# A minibinder against ribosome-recycling factor

A phenylalanine on a loop of Mycoplasmoides ribosome-recycling factor is the landmark of this site, offering an aromatic ring beside a largely polar stretch of surface. The target protein helps disassemble ribosomes after translation, and the binder is a helical miniprotein of 94 residues. None of these binders has been made or assayed, so every structure and outcome is computed.

Target: MTKAHYIDFFKQAADKKIQWLKEELTKIRTGRPNPKIFDNLLIESYGQKMPLISLAQVTINPPREIIIKPFDPKSNTNAIYSEIQRANIGVQPVIDGEKIRVNFPQITQETRLENIKHVKKIIEQIYQELRVVRRDALQMIKKDNHNEDLENSLKAEIEKINKNYSNQLEEIQKDKEKELLTI

Starting binder: DNELPTPEERRLIEELEEAAREAIERYKDNEELNQYAKAALIQAEYFKENGGRRAMIGYFKALLKNIEEEGVDEEAMRKLKEAIRRIIEEAESN

Folding the sequences together gives this model.
């Protein structure tokens, strides 16, 4: 009916693909500190399992450390340390006074290059899926419209938006590959 | 100790929750201050539902000390600190 209908269909489907891509890329290790690895960590405190963020301040200490500073070190430092060890998430915690230092091991250049190859494969998959969404949107416009001027206007807008998503994919890929190449 | 909050403690915890929500939004671009506000909110909700007066007092005293060491003199942080102080004082009187 209106321009907004076809545009919203395309944007909604494309945004979904972009969101899925961003989530998949977070699963690819960069070798740098990532506080998100603690999101599922629950610490026994006050008779209850509590998330780390309620019990400690978490900061990145470049190049490859995270510093965890418990609000109540006497009560929670050992419990936090033990849970990080138990989680077996590929990091090495060390108690340092009233704080915990978490070291993130550097990944090898070979692994880094393999991860870049994996990013390229995922990005290519998303490019292919966006081509399908674009084709479907263009087919809906053609089937629904008999006014040539309106049809041409809608196609031009879809092409403009598609280019914007393609540029978005390029930036996402560039940023992730740069992240993987940076030590 | 599983004692649920008194009506006055609950009222003060709810004021603390509101102050924490304001601070979370105010400091969305300041991760250090934002983390204090989120911690306060999570723990306020926990004690509201589960009790534990002595643990609550100890926890919020430790949190307040950390916040005070930041030295921030700004309305949202002032409100958060005051809400924390009020629940500590009320809980200690019970």
């Amino acid at each position: 009916m209106t321009k907004a209908h076809y545009i919203d269909f395309f944007k909604q489907a494309a945004d979904k693909k972009i969101q899925w891509l961003k989530e998949e890329l977070t699963k690819i290790r960069t070798g740098r500190p990532n506080p998100k690895i603690f999101d599922n960590l629950l610490i026994e405190s006050y008779g209850q399992k509590m998330p780390l963020i309620s019990l400690a301040q978490v900061t990145i200490n470049p190049p490859r450390e995270i510093i965890i500073k418990p609000f109540d070190p006497k009560s929670n430092t050992n419990a936090i340390y033990s849970e990080i060890q138990r989680a077996n998430i590929g990091v090495q915690p060390v108690i340092d006074g009233e704080k915990i230092r978490v070291n993130f091991p550097q990944i090898t250049q070979e692994t880094r290059l393999e991860n870049i190859k994996h990013v390229k494969k995922i990005i290519e998959q998303i490019y292919q899926e966006l081509r399908v969404v674009r084709r479907d949107a263009l087919q809906m416009i053609k089937k629904d419209n008999h006014n040539e001027d309106l049809e041409n206007s809608l196609k031009a807008e879809i092409e403009k938006i598609n280019k914007n998503y393609s540029n978005q994919l390029e930036e996402i890929q560039k940023d992730k590959e740069k992240e993987l190449l940076t030590i | 100790d599983n004692e649920l909050p008194t009506p006055e403690e609950r009222r003060l915890i709810e004021e603390l929750e509101e102050a924490a929500r304001e601070a979370i939004e105010r400091y969305k671009d300041n991760e250090e201050l934002n983390q204090y506000a989120k911690a306060a909110l999570i723990q306020a909700e926990y004690f509201k539902e589960n009790g534990g007066r002595r643990a609550m007092i100890g926890y919020f005293k430790a949190l307040l000390k950390n916040i005070e060491e930041e030295g921030v003199d700004e309305e949202a942080m002032r409100k958060l600190k005051e809400a924390i102080r009020r629940i500590i004082e009320e809980a200690e009187s019970n």

In the starting model, binder helices 2 and 3 lie across the target from Tyr46 to Val58 and meet the loop carrying that phenylalanine, Phe71. Each design is made from the incumbent, the best design so far, and compared with it.

## Binder helices 2 and 4

Design 1. What does p.Tyr36Trp + p.Ala39Glu do in helix 2?

Prediction: Computed binding goes down sharply, and the starting binder stays. Its Tyr36 rests on target Gln57 and Phe71, and its Ala39 on target Ser54 and Phe71, whereas the variant cannot be placed reliably. Both side chains grow and one gains a charge, so crowding near the target's ring is plausible, but this pair cannot show which substitution is responsible.

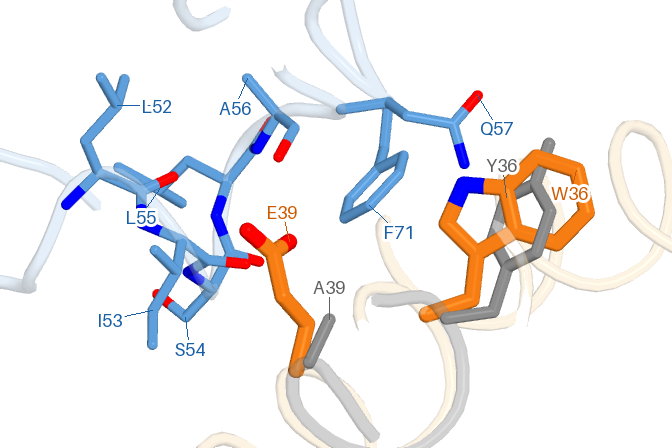
Binder p.Tyr36Trp + p.Ala39Glu is overlaid on the earlier pose, with old side chains gray, new ones orange and target residues, including Ser54, Gln57 and Phe71, blue. Here and below, any dashes link polar atoms that lie close in one sampled model; the text follows the consensus of the predictions, so the two can differ.

Design 2. How does p.Glu32Ser + p.Ala39Leu fare in the same helix?

Prediction: The pair is predicted to be very damaging and is dropped. In the incumbent, binder Glu32 lies against target Gln57 and hydrogen-bonds to it through its own backbone. Serine shortens that side chain while leucine adds bulk facing target Ser54 and Phe71. No dependable binding arrangement emerges, and the two effects cannot be separated here.

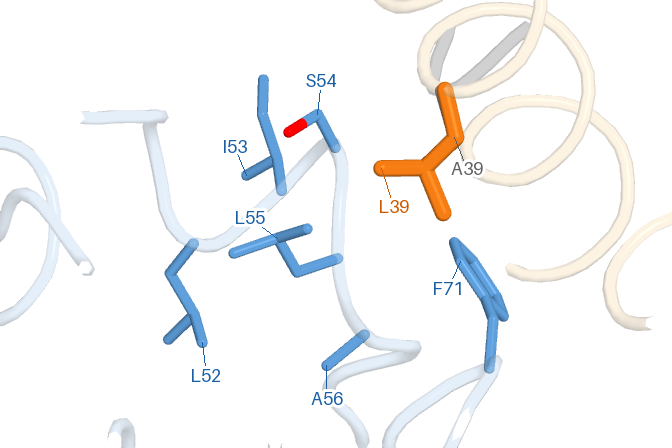
Binder p.Ala39Leu is overlaid on the earlier pose, near target Ser54, Leu55 and Phe71.

Design 3. What follows from p.Ile87Val in helix 4?

Prediction: Computed binding goes up, and this design becomes the incumbent. Neither isoleucine nor valine keeps steady contact with the target. Elsewhere, binder Gln43 now lies against target Met50 and Ser54 and hydrogen-bonds to the serine, while binder Ile42 loses touch with Ser54. Removing a methyl group may let the helices settle differently, though any such effect is indirect.

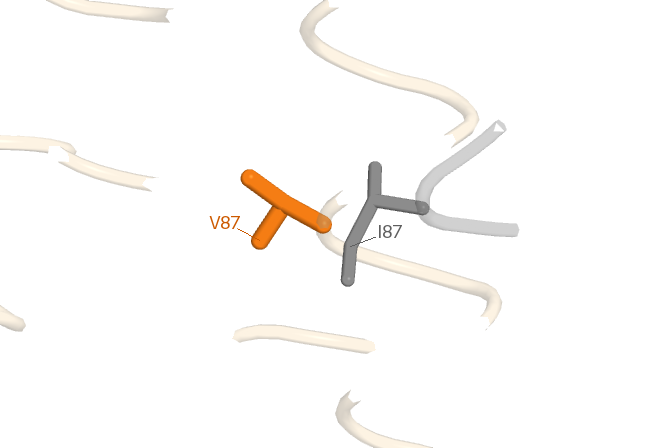
Binder p.Ile87Val is shown with no target residue near enough to draw.

## The face of helix 2

Design 4. What happens when p.Glu32Gln removes a negative charge?

Prediction: The substitution is predicted to be harmless, but brings no clear gain and is not kept. Binder Gln32 retains the backbone hydrogen bond to target Gln57, although binder Tyr59 slips off target Leu55. Glutamine has the same reach as glutamate, which suggests that the charge itself matters little here.

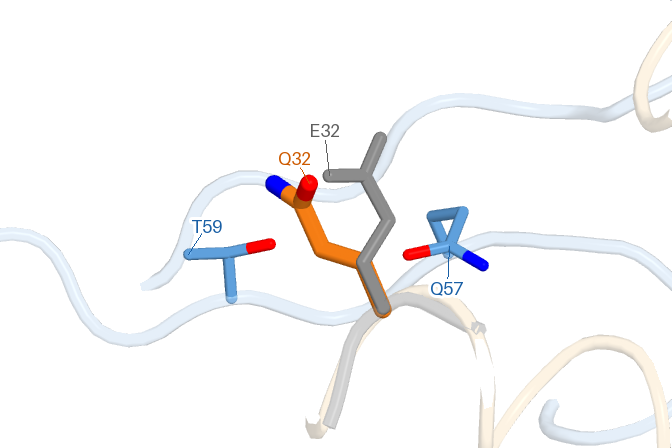
Binder p.Glu32Gln is shown beside target Gln57 and Thr59.

Design 5. Where does p.Ala39Phe rank?

Prediction: It ranks far lower, leaving the incumbent in place. Binder Ala39 fits against target Ser54 and Phe71, but with phenylalanine the model finds no convincing pose. Two aromatic rings can pack well when there is room. Here the likely problem is that a space suited to a methyl group cannot take a ring.

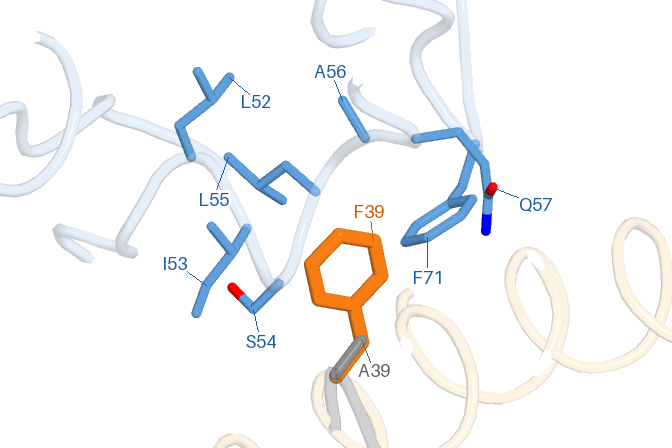
Binder p.Ala39Phe is overlaid on the earlier pose, among target Ser54, Ala56, Gln57 and Phe71.

Design 6. What is the effect of p.Tyr46Thr in the binder?

Prediction: It is predicted to be tolerated, ranking about level, and the incumbent stays. Binder Tyr46 leans on target Gln48, which the shorter threonine only grazes. Meanwhile, the backbone of binder Gly51 gains a hydrogen bond to Gln48. That bond may offset the lost packing, or the ring may simply contribute little.

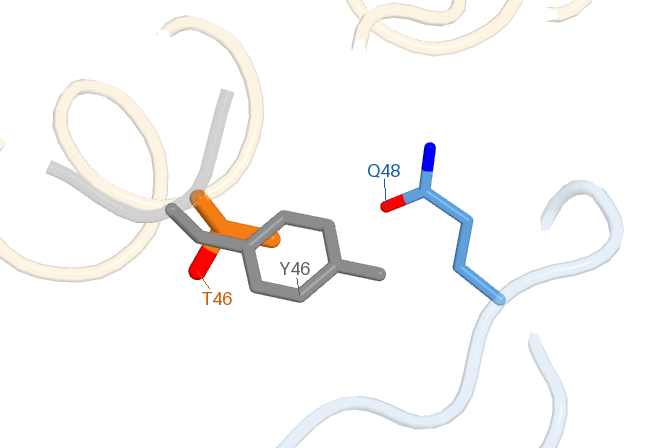
Binder p.Tyr46Thr is shown next to target Gln48.

Design 7. How does p.Tyr36Trp perform alone?

Prediction: Computed binding falls steeply, so tyrosine stays. Binder Trp36 still packs against target Gln57 and Phe71, just as tyrosine does, and the contacts therefore do not explain the loss. The larger indole may fit less comfortably. This substitution could suffice to account for design 1, which leaves the effect of Glu39 unknown.

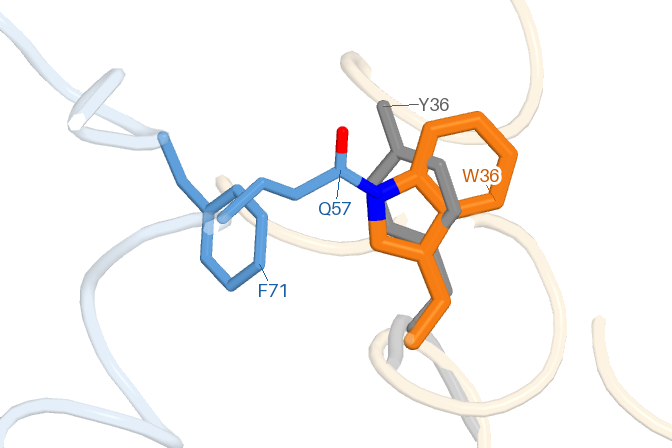
Binder p.Tyr36Trp is shown with target Gln57 and Phe71.

Design 8. What does p.Glu32Asp do?

Prediction: It is predicted to be harmful and is not carried forward. Binder Asp32 only brushes target Gln57 and Thr59, and the backbone hydrogen bond to Gln57 disappears. Aspartate keeps the charge but is a methylene shorter. Since glutamine is tolerated, length appears to matter more than charge, perhaps by influencing how this part of the helix sits.

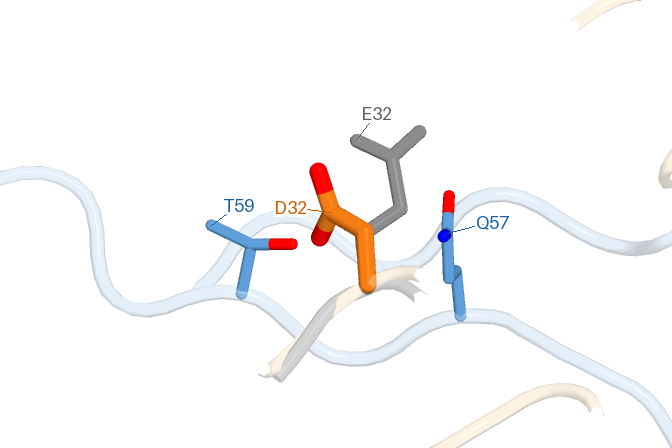
Binder p.Glu32Asp is shown near target Gln57 and Thr59.

## Helices 2 and 3 around Ser54 and Phe71

Design 9. What comes of p.Ala39Thr + p.Tyr59Phe, one in each helix?

Prediction: The design ranks much lower and is set aside. In the incumbent, binder Tyr59 touches target Tyr46, Met50, Ser54 and Leu55, and hydrogen-bonds to the Ser54 backbone. Phenylalanine lacks the hydroxyl for that bond, while threonine puts a branched side chain in the space of binder Ala39. The variant has no trustworthy pose, and either substitution could be the cause.

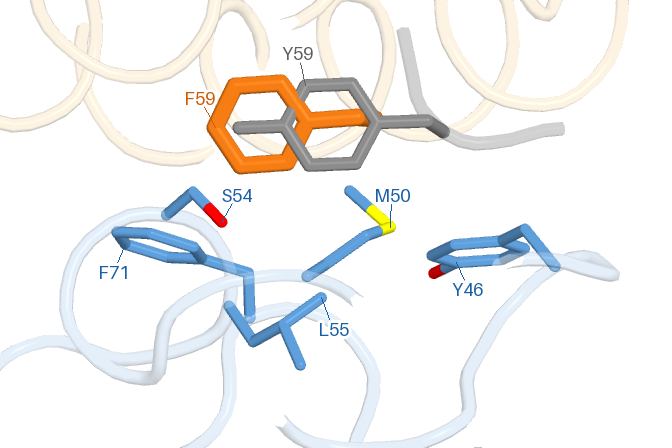
Binder p.Tyr59Phe is shown with target Tyr46, Met50, Ser54, Leu55 and Phe71.

Design 10. How does p.Ala39Leu fare by itself?

Prediction: It is predicted to be highly damaging, and alanine remains. The fit of binder Ala39 against target Ser54 and Phe71 gives way to an uncertain placement of the whole binder. Leucine is hydrophobic and suits helices, so size is the likeliest obstacle. Every larger residue tried here, alone or in a pair, agrees with that reading.

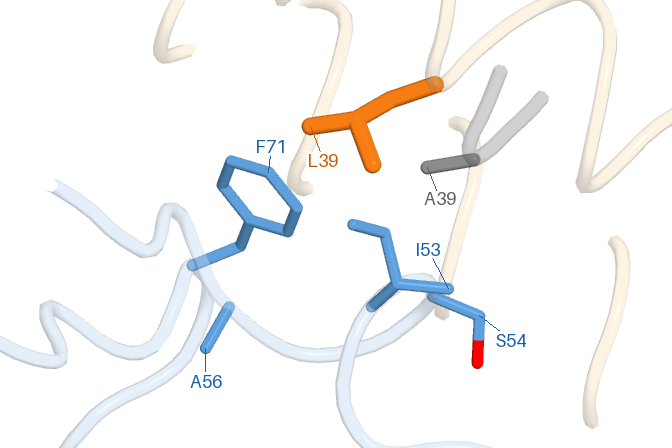
Binder p.Ala39Leu is shown beside target Ile53, Ser54, Ala56 and Phe71.

Design 11. What does p.Asn66Met do in helix 3?

Prediction: Computed binding drops a long way, and the incumbent holds. Binder Asn66 packs against target Phe71 and hydrogen-bonds to its backbone, while the methionine variant yields no reliable complex. Methionine could cover a ring but cannot replace the amide's hydrogen bonding, which suggests that this position benefits from a polar anchor.

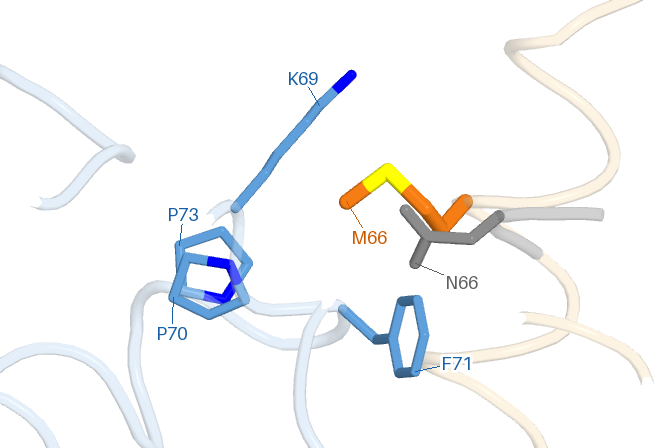
Binder p.Asn66Met is shown near target Lys69, Pro70, Phe71 and Pro73.

## Helix 3 and the rim at Gln57

Design 12. How does p.Gly58Gln in helix 3 compare?

Prediction: It is predicted to be advantageous and becomes the new incumbent. Binder Gly58 scarcely reaches target Tyr46, whereas glutamine lies against that ring and hydrogen-bonds to target Asp72 and Ser75. Binder Ile42 also regains contact with target Ser54. The new side chain probably fills vacant space and meets polar partners, and replacing glycine may also steady the helix.

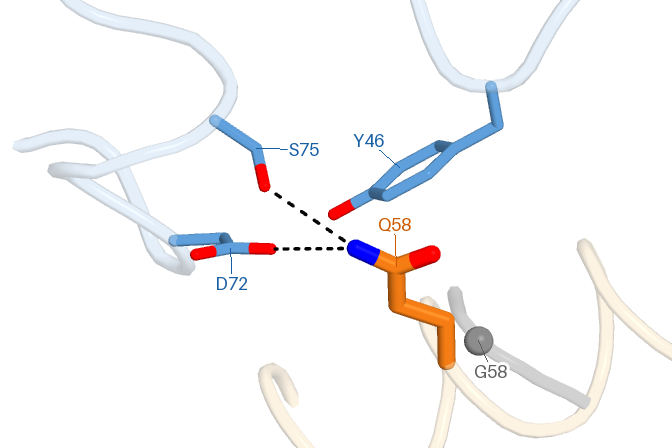
Binder p.Gly58Gln is shown with target Tyr46, Asp72 and Ser75.

Design 13. What results from p.Tyr59Ile + p.Asn66Tyr, both in helix 3?

Prediction: The pair ranks higher, and both substitutions are carried forward. Binder Ile59 keeps contact with target Tyr46 but gives up the tyrosine's packing on Ser54 and Leu55 and its bond to the Ser54 backbone. Binder Tyr66 loses asparagine's bond to the target Phe71 backbone, but spreads across Gln57, Lys69 and Phe71 and hydrogen-bonds to Gln57.

Nearby, binder Gln43 trades its previous contacts with target Ser54 for a bond to that residue's backbone. Binder Ala55 reaches target Gln48, and binder Glu32 loses its bond to target Gln57. The broader coverage at position 66 may outweigh the losses, but neither substitution is tested alone, so the credit belongs to the pair.

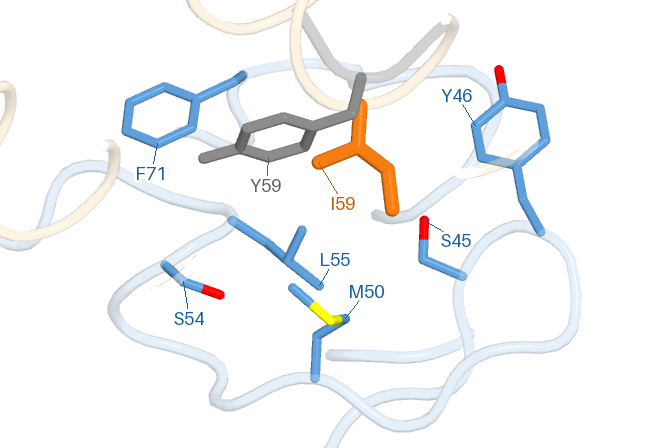
Binder p.Tyr59Ile is shown with target Tyr46, Met50, Ser54, Leu55 and Phe71.

Design 14. What is the effect of p.Tyr66Gln?

Prediction: Computed binding goes down, so tyrosine is retained. Binder Gln66 still touches target Phe71 but loses the packing on Gln57 and Lys69 and the hydrogen bond to Gln57. Binder Glu32 recovers its backbone bond to that glutamine, evidently without making up the difference. Polarity alone seems insufficient at position 66: tyrosine supplies both a broad ring and a well-placed hydroxyl.

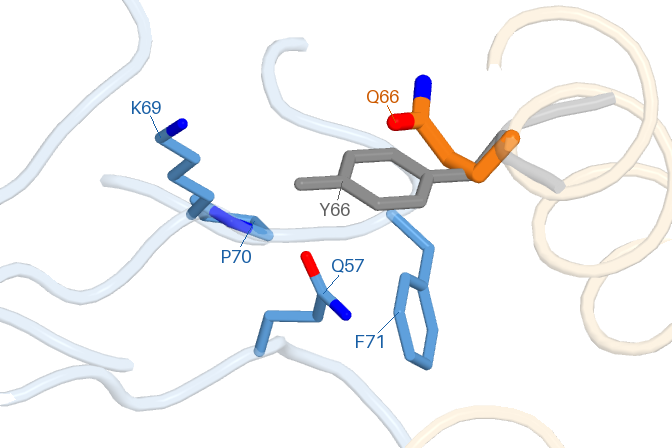
Binder p.Tyr66Gln is shown among target Gln57, Lys69, Pro70 and Phe71.

Design 15. What does p.Glu32Asn do in helix 2?

Prediction: It is predicted to be severely harmful and is not adopted. Binder Glu32 makes only glancing contact with target Gln57 in the incumbent, yet asparagine leaves the binder without a credible pose. So faint a contact does not explain the loss. Asparagine, like aspartate, is shorter and less favorable in helices than glutamate or glutamine, so the cause may lie in the binder's own structure.

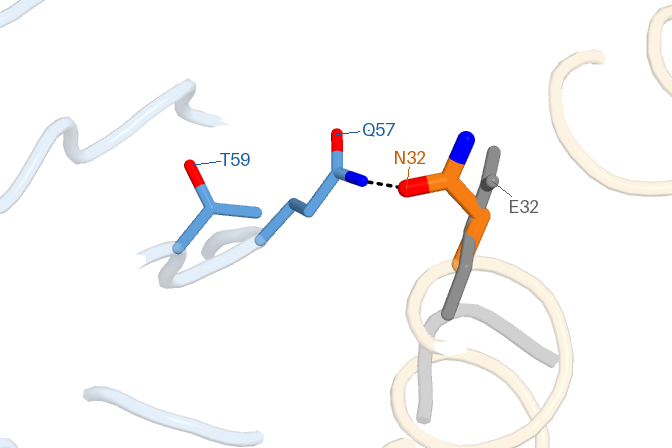
Binder p.Glu32Asn is shown beside target Gln57 and Thr59.

## The assembled interface

The best overall is design 13, carrying p.Gly58Gln + p.Tyr59Ile + p.Asn66Tyr + p.Ile87Val. It ranks far above the starting binder, and its interface is predicted with confidence.

Final binder: DNELPTPEERRLIEELEEAAREAIERYKDNEELNQYAKAALIQAEYFKENGGRRAMIQIFKALLKYIEEEGVDEEAMRKLKEAIRRVIEEAESN

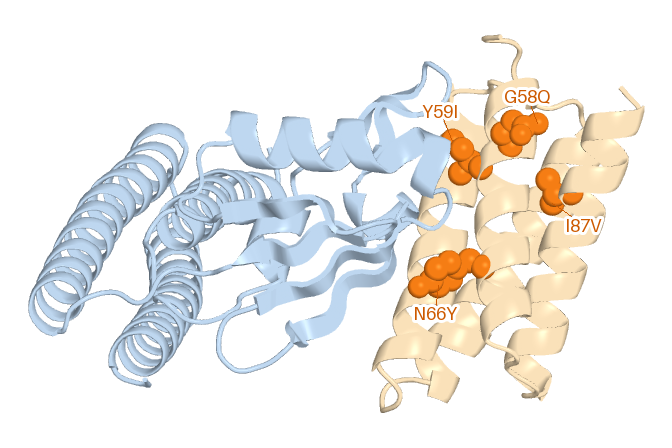
The final complex shows the target in pale blue and the binder in pale orange, with side chains that differ from the start as orange spheres.

The predictions favor a close fit around target Phe71, made by binder Tyr36, Ala39, Ala62, Leu63 and Tyr66. Position 39 is best left as small as alanine, and position 36 prefers tyrosine to tryptophan. At position 66, they favor a ring that covers target Gln57, Lys69 and Phe71 while offering a hydrogen bond.

Target Tyr46 is covered by binder Ala55, Gln58 and Ile59. Glutamine is favored over glycine at 58, while isoleucine at 59 is supported only alongside Tyr66. The hydrogen bonds of the final model between binder Gln43 and the target Ser54 backbone, and between binder Gln35 and the target Val58 backbone, suggest keeping polar side chains at both positions, though neither is varied. Binder Ile42 adds packing on target Pro51, Ile53 and Ser54. Binder position 46 accepts tyrosine or threonine, and valine is favored at 87, away from the interface.

The predictions argue against extra bulk at binder positions 36 and 39, methionine or glutamine at 66, and aspartate or asparagine at 32, where the longer glutamate or glutamine is preferred.